Target, an antibiotic biosynthesis monooxygenase from Leifsonia sp. LS1: MTMSTTLIATFTARAGEGATVARLIATYADVVRSEPGNERFEPFTDAEDDHRFVVVESYRDDDAFAAHLEARANADFNTELLHHIVEPASVLQFLHPAGA

Starting nanobody, numbered sequentially along the chain: QVQLQESGGGLVQPGGSLRLSCAASGLINTIVYMGWFRQAPGKEREFVAMINVGVGKTDYADSVKGRFTISRDNGKNTVYLQMDSLKPEDTAVYYCAAQFPGSPSPRAPEDYASWGQGTQVTVSS

In silico complex, binder last:
Amino acid sequence: MTMSTTLIATFTARAGEGATVARLIATYADVVRSEPGNERFEPFTDAEDDHRFVVVESYRDDDAFAAHLEARANADFNTELLHHIVEPASVLQFLHPAGA
Amino acid sequence: QVQLQESGGGLVQPGGSLRLSCAASGLINTIVYMGWFRQAPGKEREFVAMINVGVGKTDYADSVKGRFTISRDNGKNTVYLQMDSLKPEDTAVYYCAAQFPGSPSPRAPEDYASWGQGTQVTVSS
């Protein structure tokens, strides 16, 4: 049985850099959605703070998620992102379906 | 912003076993892989084993496959390396390392940003 890998990634834009981060994640989302194993890549901001980003992600299986982590586009995006966020890296929370 | 502390190294006879531990603290929710690497005198640091901390997928260097087992303790932020059937060739300083998002090579030491101080494993008669 193959289990989808589902996670939330969060990060906070530095003061005044919300639009920059939004543009970076929007461009990157198009790339991620074209990955064969990606099922979901949906960026959001907190409804009360447009500097706080939440990305909902899902991948067909663990191998698809590994391929995502190892892609050049992932490295390029994260290298640029770190210049514009307060955290030292994206904060990850892995999820299971409730009641599974 | 992640600190790693290894323990469990020592002197053991060939055929013996050791269990290494690596405790992670700090911003541990930024870690995607934890790995074990080793370095013998005069050699480059080499990949031993890794685990994806979110999904539990593991990988091993061919030289240790079947003898070493990497595992993670749920809720304790600790990764273990069980080393069985130890050989003199396994003698090295063993390092725990953590990889964060944006680093593409889970086997490559240059892609790990946080490292422990190392623990000596010596396999000798």

All structures and changes in binding described here are predictions from a computational model, not measurements.

## Mutant 1: V53->A

With V53->A in CDR2, predicted affinity is higher than for the starting nanobody. Neither valine nor alanine holds a steady contact with the target here, and the binder's nearby V55 stops packing against target F94. The contacts do not explain the gain. This mutant becomes the working design.

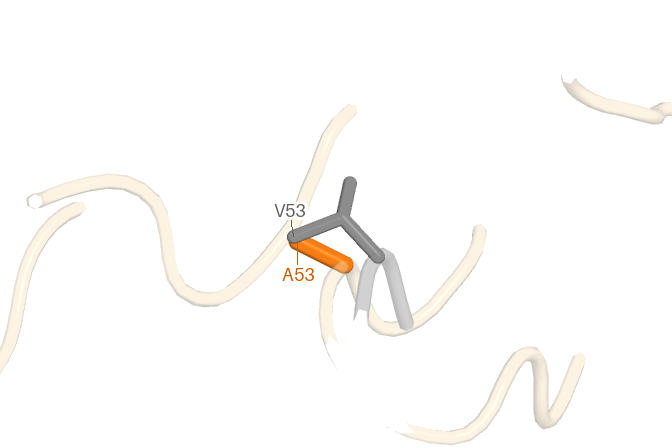
V53->A, with no target residue near enough to draw; close-ups show the old side chain in gray, the new one in orange and target residues in blue. In every panel, a dashed line is a polar contact in that particular model; the discussion ignores those that don't recur across predictions.

## Mutant 2: F100->D

F100->D in CDR3 gives a much poorer predicted binder. The phenylalanine only grazes target A89, yet with aspartate the model cannot place the nanobody confidently. The ring may support the shape of CDR3, or a charge may be costly beside this nonpolar target residue. F100 stays.

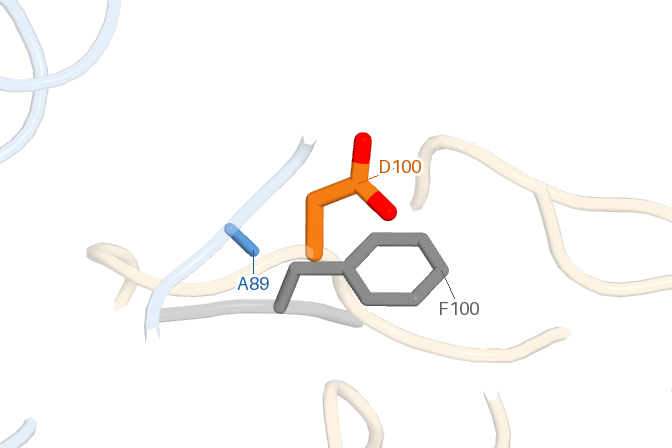
F100->D near target A89, with the mutant overlaid on the working design's pose.

## Mutant 3: L27->I and G102->D

The pairing of L27->I in CDR1 with G102->D in CDR3 is predicted to bind far worse. In the working design, L27 rests on target P88 and the backbone of G102 hydrogen bonds to target N74. The mutant has no reliable pose to compare. Aspartate adds bulk and charge next to a target helix and seems the harsher change, but the two effects cannot be separated. Both mutations are dropped.

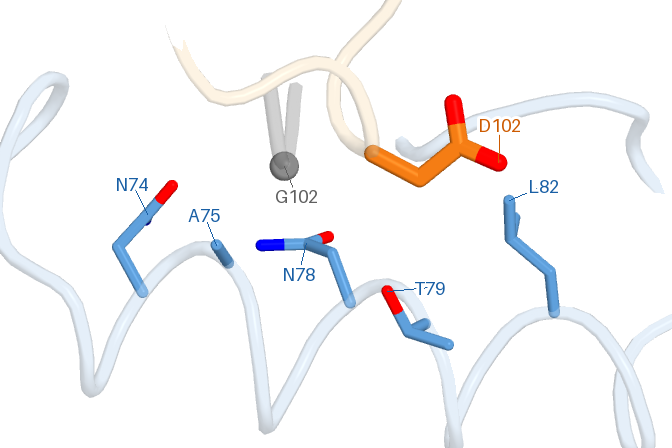
G102->D overlaid on the working design's pose, near target N74, A75, N78 and T79.

## Mutant 4: P101->L and S103->A

Together, P101->L and S103->A in CDR3 bring a predicted gain. The proline lies loosely near target N74, N78, A89, S90 and L92, whereas leucine packs against N78. At binder position 103, serine and alanine both just brush target L69. Leucine's longer reach is a plausible source of the gain, though neither mutation is tested alone. Both enter the working design.

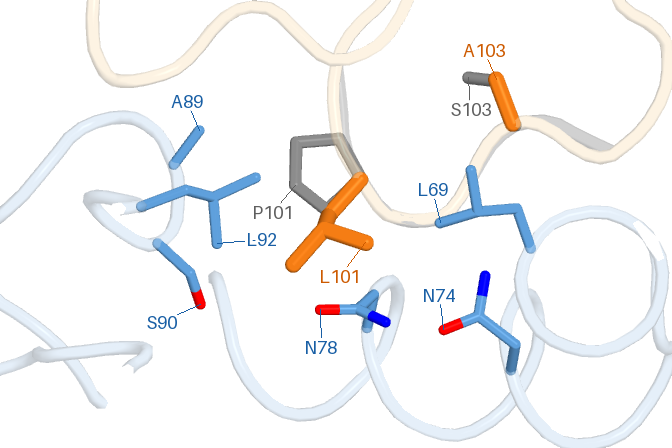
P101->L and S103->A, with target L69, N74, N78 and L92 among the residues drawn.

## Mutant 5: T30->R

The CDR1 mutant T30->R is expected to be a much weaker binder. Threonine sits against target A89 and V91, where a loop runs into a strand, and with arginine no dependable pose emerges. A long, charged side chain probably fits badly on this small nonpolar patch, right beside the backbone hydrogen bond between binder N29 and target L92. The working design keeps T30.

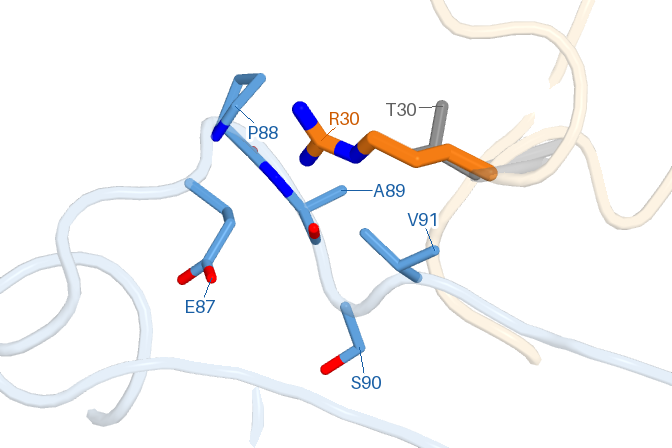
T30->R overlaid on the working design's pose, beside target P88, A89, S90 and V91.

## Mutant 6: P106->N

Predicted affinity is lower with P106->N in CDR3. Proline packs against target E70, and asparagine hydrogen bonds to it instead, while binder P104 loses its packing on target E70 and A75. The proline ring may hold this stretch of the loop against the target, a role that an added hydrogen bond would not replace. P106 is retained.

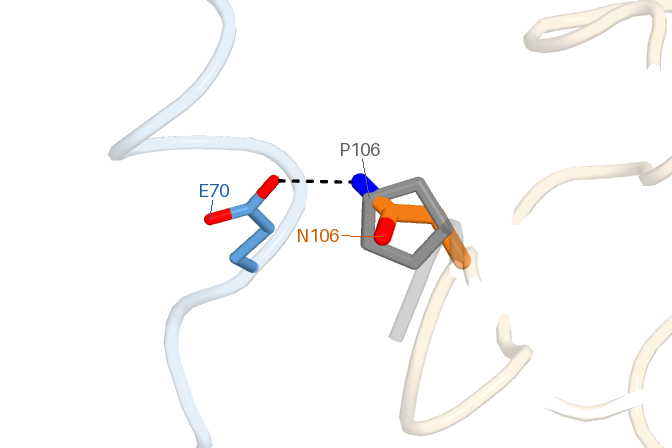
P106->N next to target E70.

## Mutant 7: G54->D and G102->K

Combining G54->D in CDR2 with G102->K in CDR3 produces a large predicted loss. The glycines make only glancing contact, G54 with target F94 and G102, at this stage, with target N74, A75 and N78. The model finds no convincing placement for the mutant. Either charged side chain could crowd the interface or distort its loop. Position 102 has now been part of a large predicted loss with each sign of charge, but never on its own. Both glycines remain.

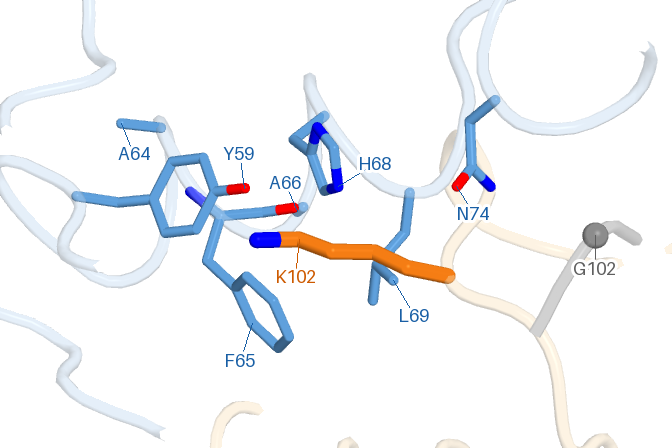
G102->K overlaid on the working design's pose, with target F65, H68, L69 and N74 among the residues drawn.

## Mutant 8: N52->L

N52->L in CDR2 makes a better predicted binder. Asparagine hardly reaches target F65 and L69, while leucine packs against both, and binder K57 gains contact with target A66. These target residues form a nonpolar face on a helix, which likely suits a hydrocarbon side chain better than an amide of similar size. L52 joins the working design.

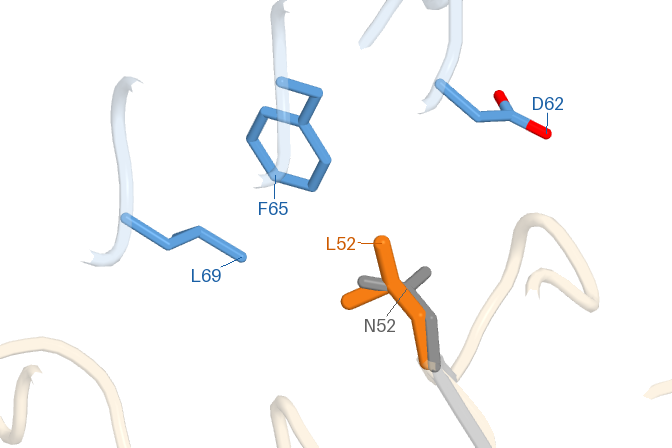
N52->L facing target D62, F65 and L69.

## Mutant 9: G102->M

With G102->M alone, the nanobody is predicted to bind much worse. Methionine packs on target A75 and N78, which glycine only skims, and binder V55 picks up target T5. However, binder L52 comes off target L69 and binder P104 comes off target E70.

This mutant isolates position 102, and its side chain is uncharged. A need for very little bulk, or for a backbone shape that favors glycine, would fit the results with aspartate, lysine and methionine alike. G102 stays.

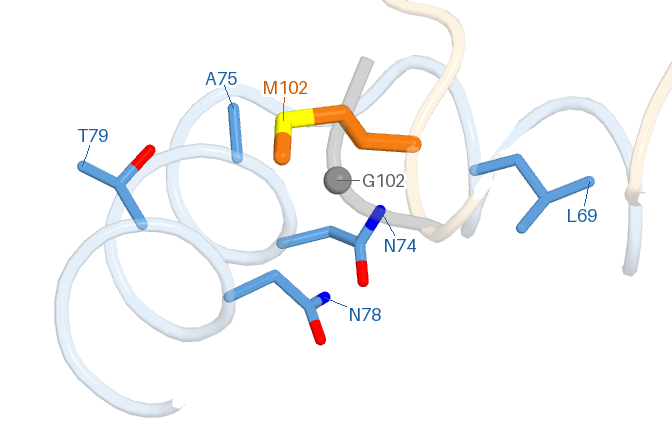
G102->M near target N74, A75, N78 and T79.

## Mutant 10: P104->R

P104->R in CDR3 leaves predicted affinity about the same. Proline packs on target E70, whereas arginine hydrogen bonds to the E70 backbone and lies against target R72 and A75. Binder V55 also gains target T5, and binder L101 gains target L92. The added contacts may be offset by the cost of ordering a flexible side chain beside another arginine. The working design is unchanged.

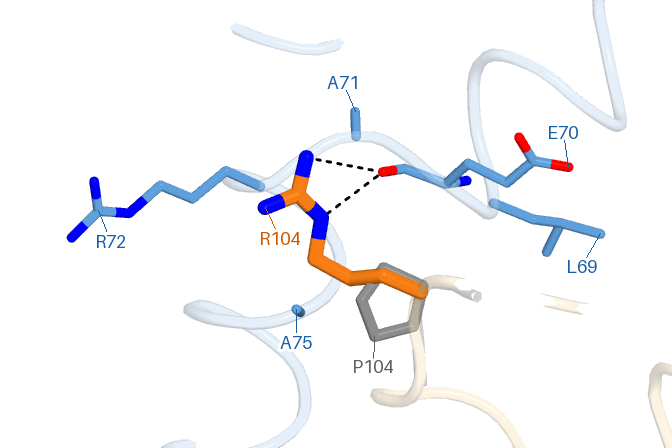
P104->R beside target E70, R72 and A75.

## Mutant 11: V55->G and P104->V

The mutant carrying V55->G in CDR2 and P104->V in CDR3 is expected to be a stronger binder. Glycine gives up the packing of V55 on target D62 and F94, keeping only a light touch on D62. V104 packs on target E70, as proline did.

Other contacts shift around them. Binder Y33 gains a hydrogen bond to target E70, binder A53 now packs on target F94, and binder L52 trades target L69 for D62. Removing the side chain at position 55 may let CDR2 settle differently, but the gain belongs to the pair, and both are carried into the working design.

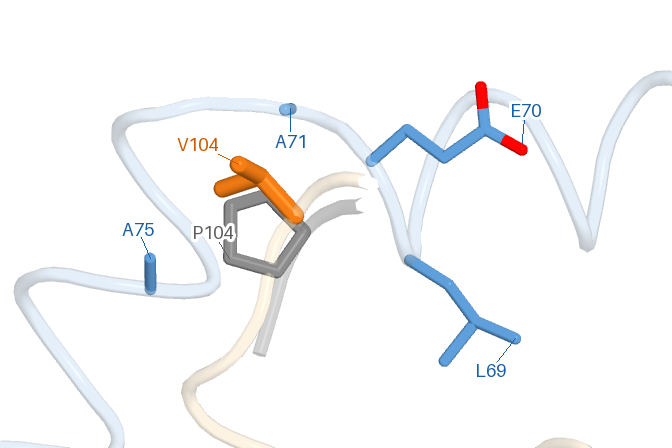
P104->V near target L69, E70, A71 and A75.

## Mutant 12: L52->Y

Predicted affinity is far lower with L52->Y in CDR2. Leucine packs on target D62 and F65, while tyrosine reaches along the helix to A66 and L69 and hydrogen bonds to E70. Binder Y33 loses its own contacts with target L69 and E70, and binder G56 loses its backbone hydrogen bond to target D62. The larger ring appears to displace Y33 while leaving leucine's site behind. L52 is kept.

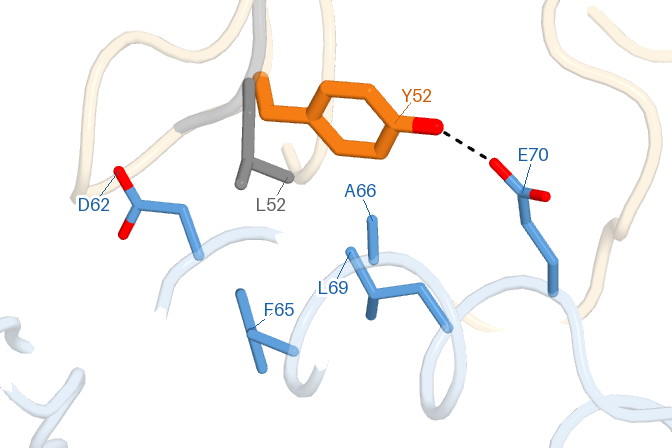
L52->Y along target D62, F65, A66, L69 and E70.

## Mutant 13: T30->P and L101->Y

T30->P in CDR1 with L101->Y in CDR3 yields a far poorer predicted binder. Proline contacts target A89 and S90, in place of threonine's A89 and V91. Tyrosine keeps leucine's packing on target N78, adds L69, S90 and L92, and hydrogen bonds to target H68.

Meanwhile, binder L27 leaves target P88, and the backbone hydrogen bond between binder N29 and target L92 disappears. Proline may bend CDR1 away from the strand, or tyrosine may push it off. Neither mutation is adopted.

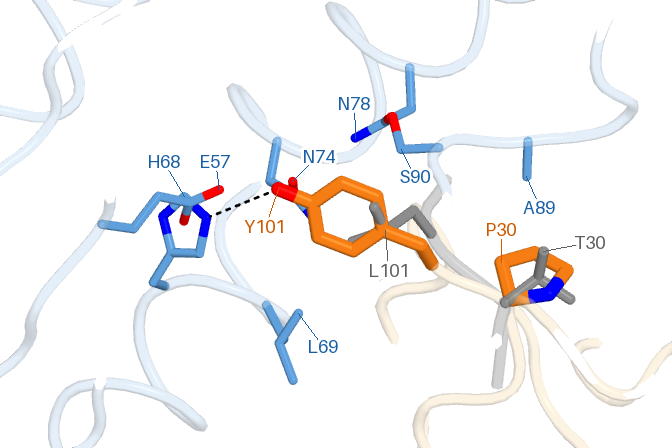
L101->Y and T30->P, with target H68, L69, N78, A89 and S90 among the residues drawn.

## Mutant 14: A108->G

A108->G in CDR3 results in a predicted loss. Neither residue has a lasting contact with the target, so the contacts offer no explanation. Glycine may simply make the loop too flexible. A108 remains in the working design.

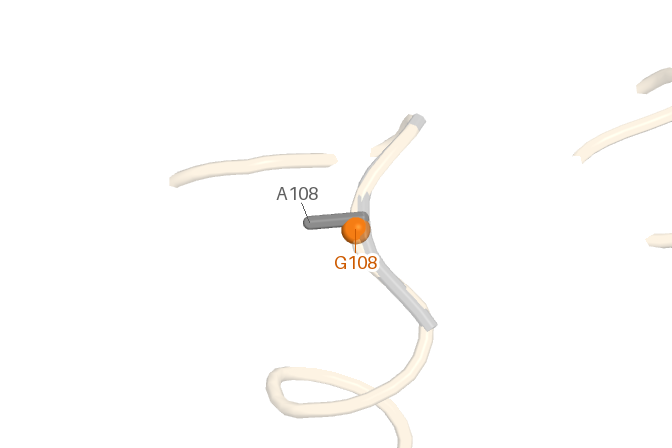
A108->G, with no target residue close enough to be drawn.

## Mutant 15: G56->S

With G56->S in CDR2, predicted binding is essentially unchanged. Both residues hydrogen bond to target D62 through their own backbone, so the serine side chain seems to be tolerated without adding anything. The working design keeps G56.

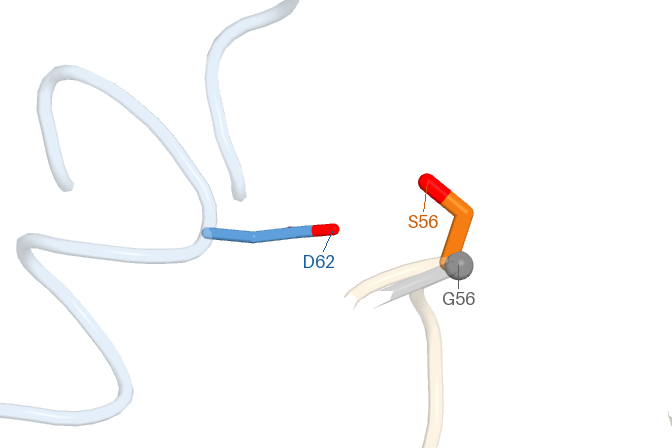
G56->S beside target D62.

## Mutant 16: Y33->V

The CDR1 mutant Y33->V is predicted to bind worse. Tyrosine packs on target L69 and hydrogen bonds to target E70, whereas valine keeps no steady contact. Binder K57 gains a backbone hydrogen bond to target D62, which apparently does not compensate. Valine is probably too short to reach the helix, and it has no hydroxyl for the glutamate. Y33 stays.

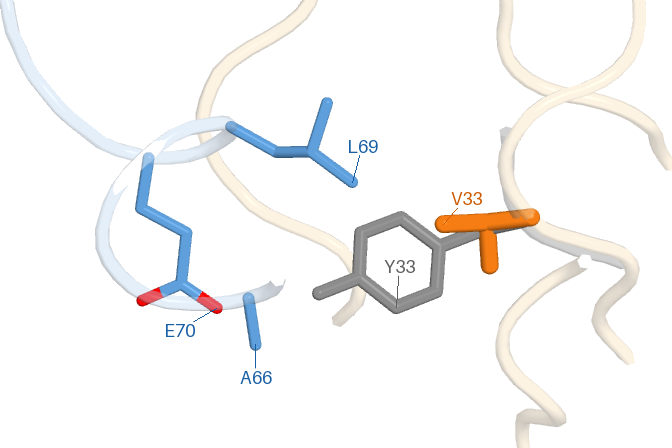
Y33->V near target A66, L69 and E70.

## Mutant 17: Y33->I and G55->A

Y33->I in CDR1 plus G55->A in CDR2 is expected to give a weaker binder. Isoleucine loses tyrosine's contacts with target L69 and E70, while A55, like glycine, only brushes target D62. Binder L52 gains target A66, and binder K57 leaves A66 for added contacts with target D62 and D63. In CDR3, L101 comes off target N78 and V104 comes off target E70. Loss of the tyrosine is a likely cause, given the valine result, though A55 may contribute. Neither mutation is kept.

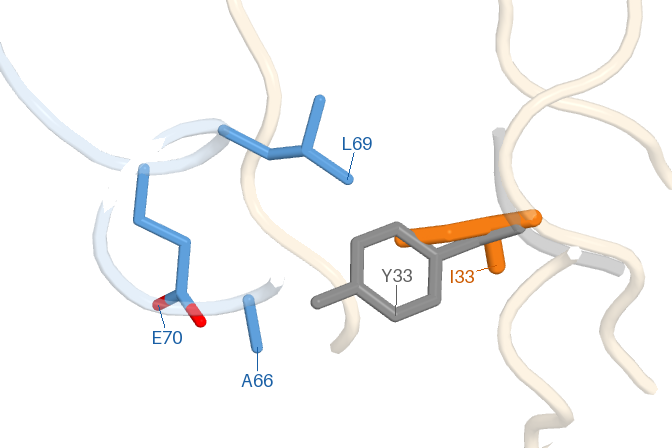
Y33->I near target A66, L69 and E70.

## Final design and what the predictions favor

The best design overall is mutant 11, which carries N52->L, V53->A, V55->G, P101->L, S103->A and P104->V. Its predicted affinity is much higher than that of the starting nanobody, and its interface is modelled with confidence.

Final sequence: QVQLQESGGGLVQPGGSLRLSCAASGLINTIVYMGWFRQAPGKEREFVAMILAGGGKTDYADSVKGRFTISRDNGKNTVYLQMDSLKPEDTAVYYCAAQFLGAVSPRAPEDYASWGQGTQVTVSS

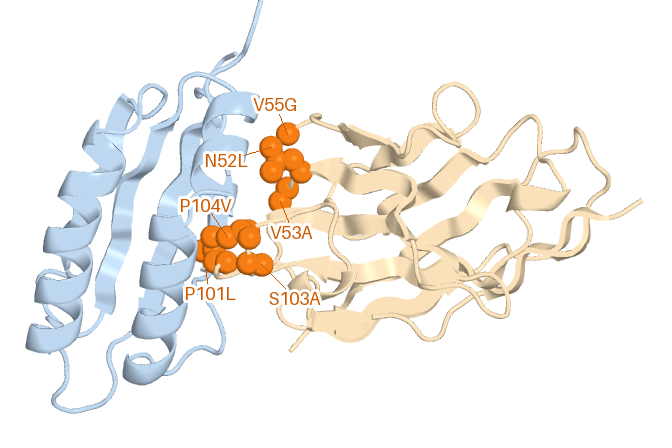
The final complex, with the target in pale blue, the binder in pale orange and the side chains that differ from the start as orange spheres.

Along the target's helical surface from D62 to E70, the predictions favor a medium-sized nonpolar residue at binder position 52, with leucine packing on target D62 and F65. They also favor tyrosine at binder position 33, whose ring meets target L69 alongside binder V32 and whose hydroxyl can reach target E70. Binder K57 supplies a salt bridge to target D63, and glycine or serine at binder position 56 gives a backbone hydrogen bond to target D62. Small residues at binder positions 53 and 55 accompany predicted gains, with A53 ending up against target F94.

At the target's loop and strand, the favored CDR1 keeps L27 on target P88, a compact T30 on target A89 and V91, and the N29 backbone bonded to target L92. In CDR3, the predictions favor keeping F100, G102, P106 and A108. Binder L101 on target N78 and binder V104 on target E70 belong to the best design, though each arrives with a second mutation.

The predictions argue against a side chain at binder position 102, aspartate at 100, arginine at 30, tyrosine at 52 and shorter aliphatic residues at 33. New contacts are worth judging by what they displace, since several mutants add packing or hydrogen bonds, lose established contacts elsewhere and are predicted to bind worse.